A phenylalanine on a target loop, flanked by a glycine and a glutamate, marks this site on the Arabidopsis thaliana protein DOWNSTREAM OF FLC. An 83-residue minibinder lays its second helix against that ring and its third strand along the neighbouring surface. All structures and outcomes here come from comparing computed models, not from measurement.

Target sequence: VGTPFHIEGSVYCDTCRFGFETIATQYIRGARVRIVCKDRVTLKSELVGVAVTGPDGKYKVAVRGDRQDQQCLAELVHSPLSRCQEADPGRSTATVILTRSNGAASTRHYANAMGFFRDEPLRGCAALRKRYLADGDNRAI

Starting binder: MKKLLIEIQLKLGGAKAIKSILPEEKAKKIVKAFQEIYRTTDYPSRDFQMKINYVAFKVLGGRPNIQYEEMSDGSLRVIVFEQ

A model of the two together, with the target as the first chain:
Amino acid sequence: VGTPFHIEGSVYCDTCRFGFETIATQYIRGARVRIVCKDRVTLKSELVGVAVTGPDGKYKVAVRGDRQDQQCLAELVHSPLSRCQEADPGRSTATVILTRSNGAASTRHYANAMGFFRDEPLRGCAALRKRYLADGDNRAI
Amino acid sequence: MKKLLIEIQLKLGGAKAIKSILPEEKAKKIVKAFQEIYRTTDYPSRDFQMKINYVAFKVLGGRPNIQYEEMSDGSLRVIVFEQ
């Protein structure tokens, strides 16, 4: 009844601007995240949690209440990493489902990782591009 | 509000699509790949999420929103929404 949902997730710097995590990813300490839930019918938004990532780039936030009637998102707010502050529009939110009514076994939820783009790719990214991307893959960033 | 593309049940004994709007070939490919990741990589590690996201990118050509649910029957549901 009073047990809150616990959301965990990561915030990363996309050091190569690929649009996803790689072996070159740098996780961001001190990044700010919020949890926003929106009523499925009225579309009114409610801020239900805020968090800051720890030394390992992970955040944890507790959210009270079963939210079956809402759609909830974790959202990027801020990166303190001066070279990595441009939110990736494709990874700036992560869906979280905060209800047990769907058969979920736990109140602990792991949100998908969210990321900011580095302002310039690292020197080694050209080699990583061959590993992760073929010519023509995902050029629209 | 975002459209569900595929919902996959992962169990020790196998994986299957619970719901899907993907072409059958893509659905089979992503289910098989997610099953292999589940078998070889600990959930909920960062390595697990990284591999899942990369497979989704390669199979679907985009960066869908992905959500995970640990179910009471011991399965892991991986739910993929359009970006």
């Amino acid at each position: 009844v009073g047990t809150p949902f616990h959301i965990e997730g990561s915030v990363y710097c996309d050091t190569c601007r690929f649009g996803f995590e790689t072996i070159a990813t740098q996780y961001i300490r001190g990044a700010r995240v919020r949890i926003v839930c929106k009523d499925r019918v009225t579309l009114k938004s409610e801020l239900v949690g805020v968090a800051v990532t720890g030394p390992d780039g992970k955040y944890k936030v507790a959210v009270r209440g079963d939210r079956q009637d809402q759609q909830c998102l974790a959202e990027l707010v801020h990166s303190p990493l001066s070279r990595c502050q441009e939110a990736d529009p494709g990874r700036s939110t992560a869906t979280v489902i905060l209800t047990r009514s769907n058969g979920a076994a736990s109140t602990r939820h792991y949100a998908n990782a969210m990321g900011f783009f580095r302002d310039e790719p690292l020197r080694g990214c050209a080699a990583l591009r061959k590993r992760y991307l073929a010519d023509g893959d995902n050029r629209a960033i | 509000m975002k459209k569900l593309l595929i919902e996959i049940q992962l169990k020790l004994g196998g994986a299957k699509a619970i719901k899907s709007i993907l072409p059958e070939e893509k659905a089979k490919k992503i289910v098989k790949a997610f099953q292999e990741i589940y078998r070889t990589t600990d959930y909920p590690s960062r390595d697990f999420q990284m591999k899942i996201n990369y497979v989704a990118f390669k199979v679907l050509g985009g960066r869908p929103n992905i959500q995970y649910e640990e179910m009471s029957d011991g399965s892991l549901r991986v739910i993929v929404f359009e970006q």

Replacements are always in the binder, and the residues they touch are the target's. The parent is the best design so far.

## Design 1: two tyrosines

Binder Y43 touches Y110, while Y54 meets F20 and Y132. Would Y43I with Y54V make a stronger or weaker binder?

Prediction: Neither; comparable to before. I43 loses steady contact and V54 keeps only F20, suggesting that neither ring is essential.

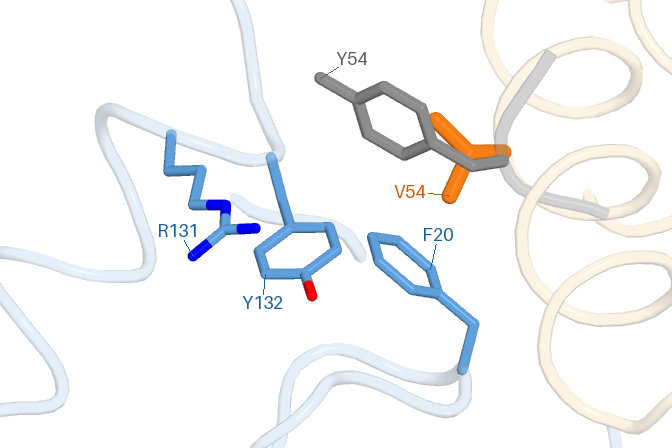
Y54V beside target F20, R131 and Y132, with the old side chain gray, the new orange and the target blue. Each close-up shows one of several predicted models, with close polar atoms joined by dashes; some don't hold up in repeat predictions, and the text doesn't count them.

## Design 2: strand and tail

Binder N65 and E70 hydrogen-bond to the T95 and A105 backbones, and Q83 touches G90. Are N65M, E70N and Q83Y worth making?

Prediction: Probably not; binding is expected to fall. N70 keeps its backbone bond and Y83 adds one to P89, but M65 merely rests against T95. Losing polarity at 65 or charge at 70 may contribute.

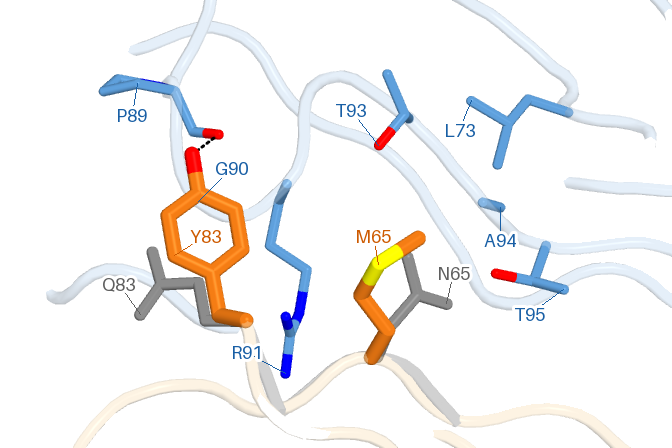
N65M and Q83Y near target P89, G90 and T95.

## Design 3: a hydroxyl

Binder Y54 hydrogen-bonds to the Y132 backbone. How would binding shift with Y54F?

Prediction: It would probably not shift. F54 still lies against F20 and Y132, so the hydroxyl appears dispensable.

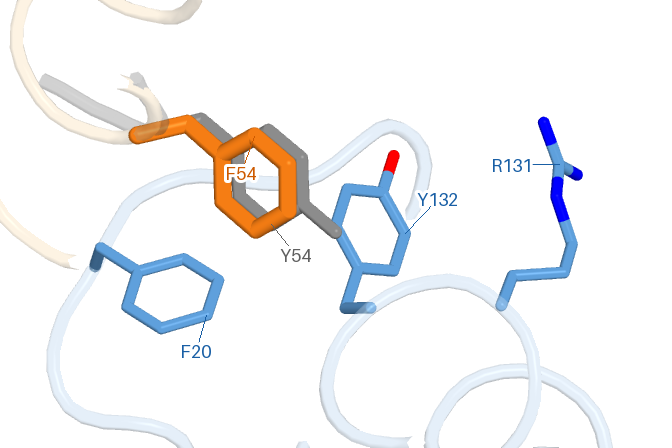
Y54F beside target F20, R131 and Y132.

## Design 4: helix and loop

Binder R46 touches S10, Y27, D56 and K58, M50 meets E21 and T22, and R63 forms a salt bridge with D88. What is your verdict on R46N, M50A and R63Q?

Prediction: Neutral; modelled binding is flat. The pose shifts, but N46 keeps most partners, A50 retains E21 and Q63 hydrogen-bonds to D88, perhaps preserving enough of the interface.

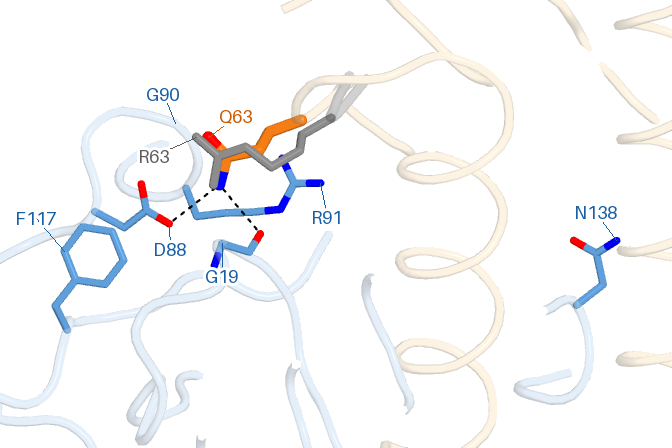
R63Q among target G19, D88, G90 and R91.

## Design 5: mid-strand

Binder Q67 rests on I97, while E69 only grazes the surface around N102. Do Q67N and E69Y leave binding unchanged?

Prediction: Yes, as computed. N67 hydrogen-bonds to the T95 backbone and Y69 to N102, yet these extra bonds bring no evident benefit.

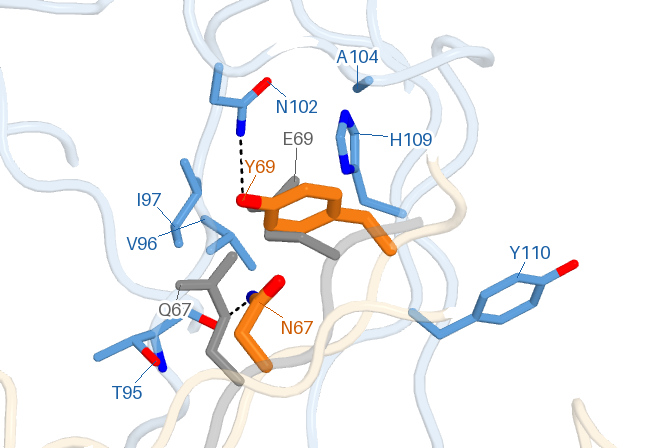
Q67N and E69Y near target T95, I97 and N102.

## Design 6: helix and strand

Binder R46 hydrogen-bonds to S10 and the D56 backbone; E69 makes little contact. Which binds more tightly, the parent or the variant with R46N and E69Y?

Prediction: The parent is expected to. Y69 again reaches N102, while N46 loses D56 and K58. Asparagine's shorter reach may matter, although both replacements are tolerated in other company.

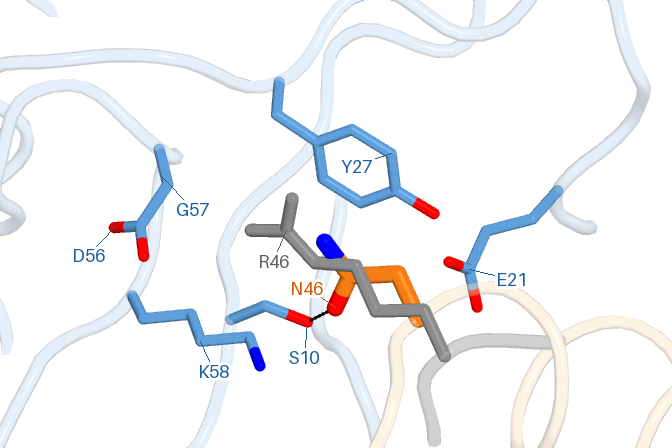
R46N near target S10, Y27, D56 and K58.

## Design 7: moving a charge

Binder R46 lies against Y27 and K58, and loop residue S72 pairs backbones with G103. Would R46N with S72K give a stronger or weaker binder?

Prediction: Neither; the models are comparable. K72 only brushes A104 and A105. N46 loses S10 but holds the D56 backbone, possibly the more useful bond.

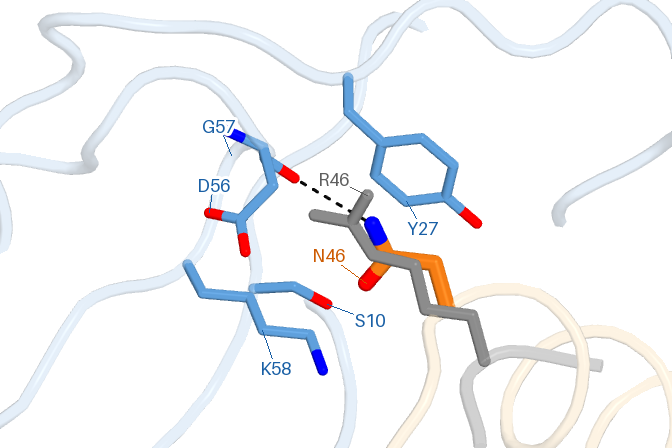
R46N beside target S10, Y27 and D56.

## Design 8: positions 46, 65 and 71

Binder R46 and N65 bond to the D56 and T95 backbones, and M71 covers G103 and A104. Are R46N, N65D and M71A worthwhile?

Prediction: Probably not; binding is predicted to drop. D65 adds a bond to T95, but A71 loses its packing and binder E70 its A105 pairing. N46 misses D56, as in design 6, though no single cause is isolated.

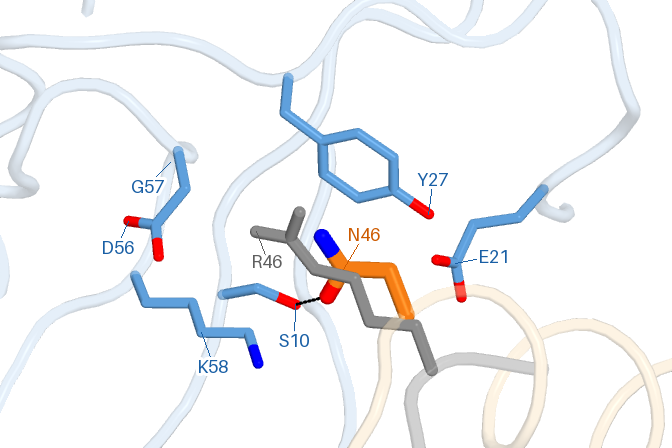
R46N with target S10, E21, Y27 and D56.

## Design 9: hydrophobic side chains

Binder R46 and N65 make hydrogen bonds at S10 and T95, and M50 touches E21 and T22. How would binding respond to R46M, M50L and N65L?

Prediction: It would likely weaken greatly. The model cannot place the binder reliably, so new contacts are unknown. Removing hydrogen-bonding groups from both helix and strand is a plausible cause.

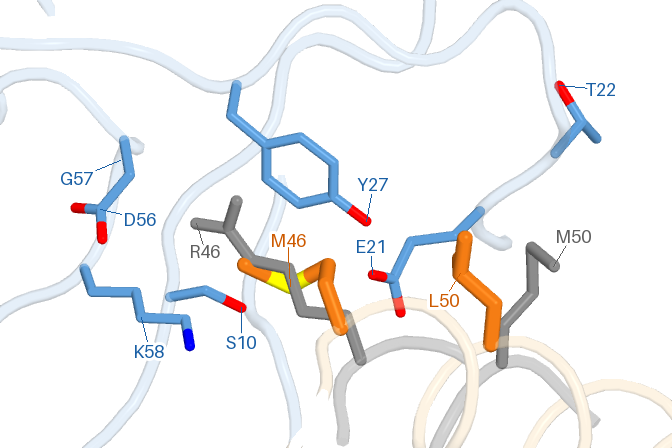
R46M and M50L with target S10, E21, T22 and Y27.

## Design 10: position 69

Binder E69 skims I97, N102, A104 and H109. What verdict would you give E69L?

Prediction: Neutral; computed binding holds level. L69 settles against A104, apparently too minor a contact to matter.

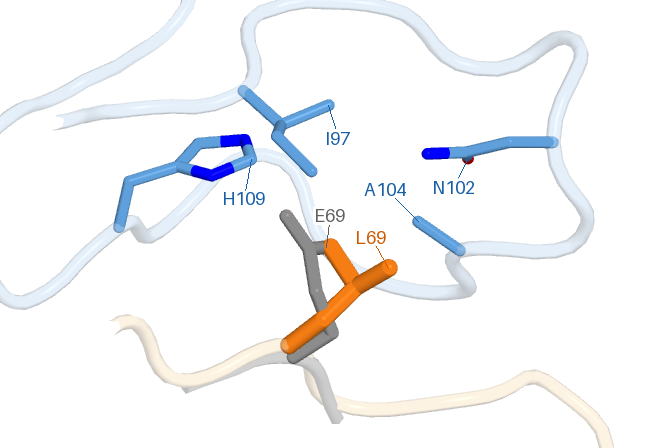
E69L near target I97, N102, A104 and H109.

## Design 11: one methylene

On the helix, binder Q49 hydrogen-bonds to the A111 and A113 backbones. Does Q49N leave binding unchanged?

Prediction: No, predicted binding goes up. N49 bonds to E21 and N112 instead, suggesting that the shorter amide fits these polar side chains well. Binder N65 loses its T95 bond. This design replaces the start as parent.

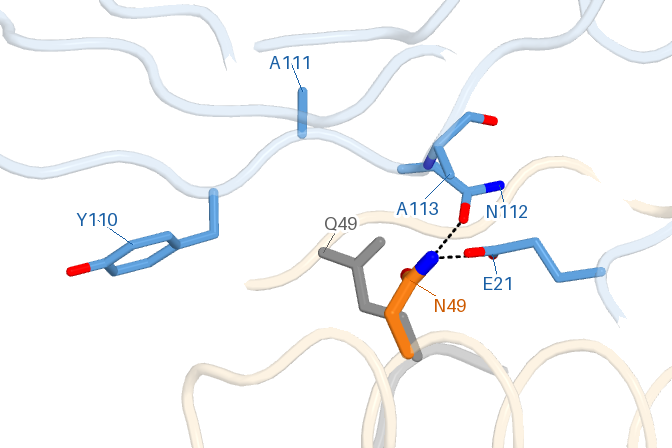
Q49N among target E21, A111, N112 and A113.

## Design 12: two charges

Binder N65 now only grazes R91, while S72 meets G103 and A105. Which binds more tightly, the parent or the variant with N65D and S72K?

Prediction: The variant, as modelled, and both replacements carry forward. D65 touches A94 and bonds to the side chain and backbone of T95. K72 keeps the backbone pairing and lies along G103 to A105. Together they may secure both ends of the strand, though neither brings a gain in its earlier combination.

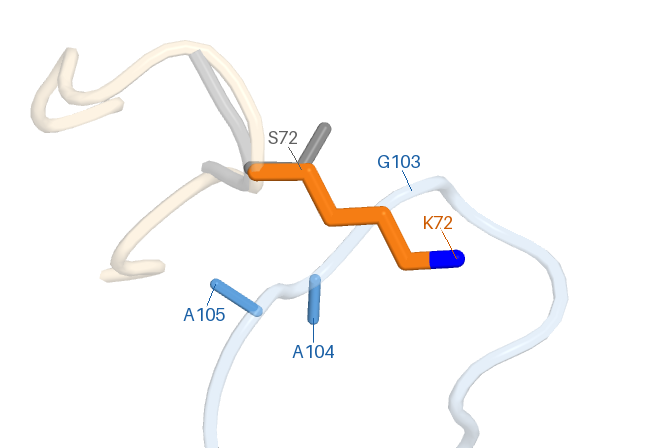
S72K beside target G103, A104 and A105.

## Design 13: ring and strand

Binder F57 contacts F20 and L133, I66 touches N112, and Q67 meets T95 and I97. Would F57Y, I66V and Q67S make a stronger or weaker binder?

Prediction: Stronger in the model, making this the parent. Y57 keeps the ring contacts and hydrogen-bonds to D137 and the A134 backbone, while V66 retains N112 and S67 retains T95. Tyrosine plausibly suits a hydrophobic patch with a polar rim, but the credit belongs to the trio.

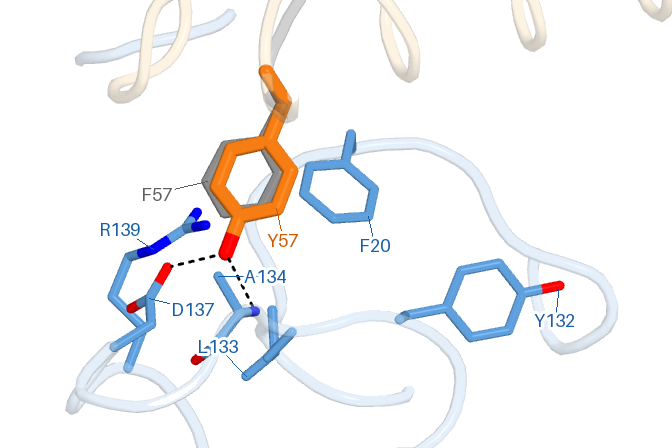
F57Y among target F20, L133, A134 and D137.

## Design 14: positions 2, 63 and 66

Binder K2 bonds to T93, R63 pairs with D88, and V66 touches N112. Are K2S, R63E and V66N worth making?

Prediction: Probably not; binding is expected to fall sharply. No dependable pose emerges. E63 might repel D88, which would fit the tolerance of neutral glutamine in design 4, but the other replacements could also contribute.

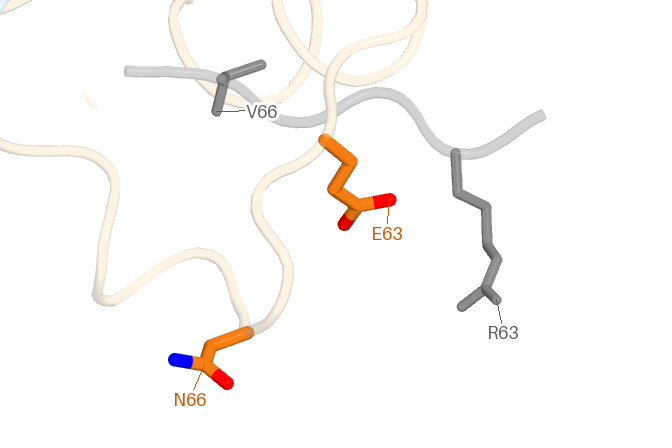
R63E and V66N, with the old binder laid onto the new pose and no target residue near enough to draw.

## What the target wants

Design 13 is the best overall and is predicted to bind far better than the start. It carries Q49N, F57Y, N65D, I66V, Q67S and S72K.

Final binder: MKKLLIEIQLKLGGAKAIKSILPEEKAKKIVKAFQEIYRTTDYPSRDFNMKINYVAYKVLGGRPDVSYEEMKDGSLRVIVFEQ

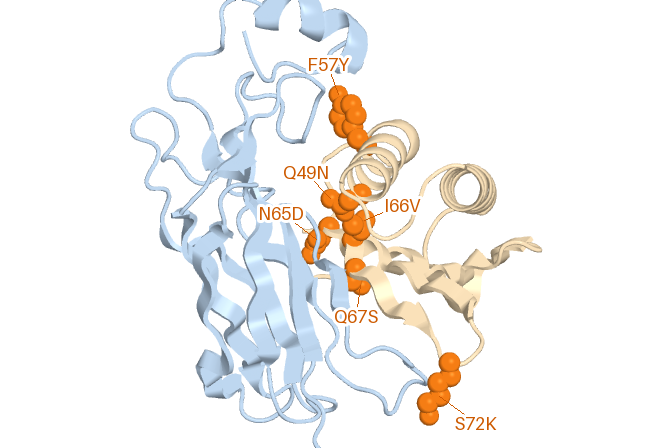
The final complex, with the target pale blue, the binder pale orange and side chains that differ from the start as orange spheres.

On the binder's helix, the predictions favor a short amide at 49 facing target E21 and N112, the only gain isolated to one replacement. Binder N53, never varied, bonds to target R91 and N112. Within combinations, they favor tyrosine at 57 between target F20 and D137, aspartate at 65 against T95, compact residues at 66 and 67, and lysine at 72 along the G103 loop.

Binder positions 43, 54 and 69 look more forgiving. The models support keeping a polar side chain at 46 that reaches target D56, methionine at 71, and arginine or glutamine at 63 beside target D88. They argue against hydrophobic residues at 65 and an acid at 63, although both warnings rest on combined replacements.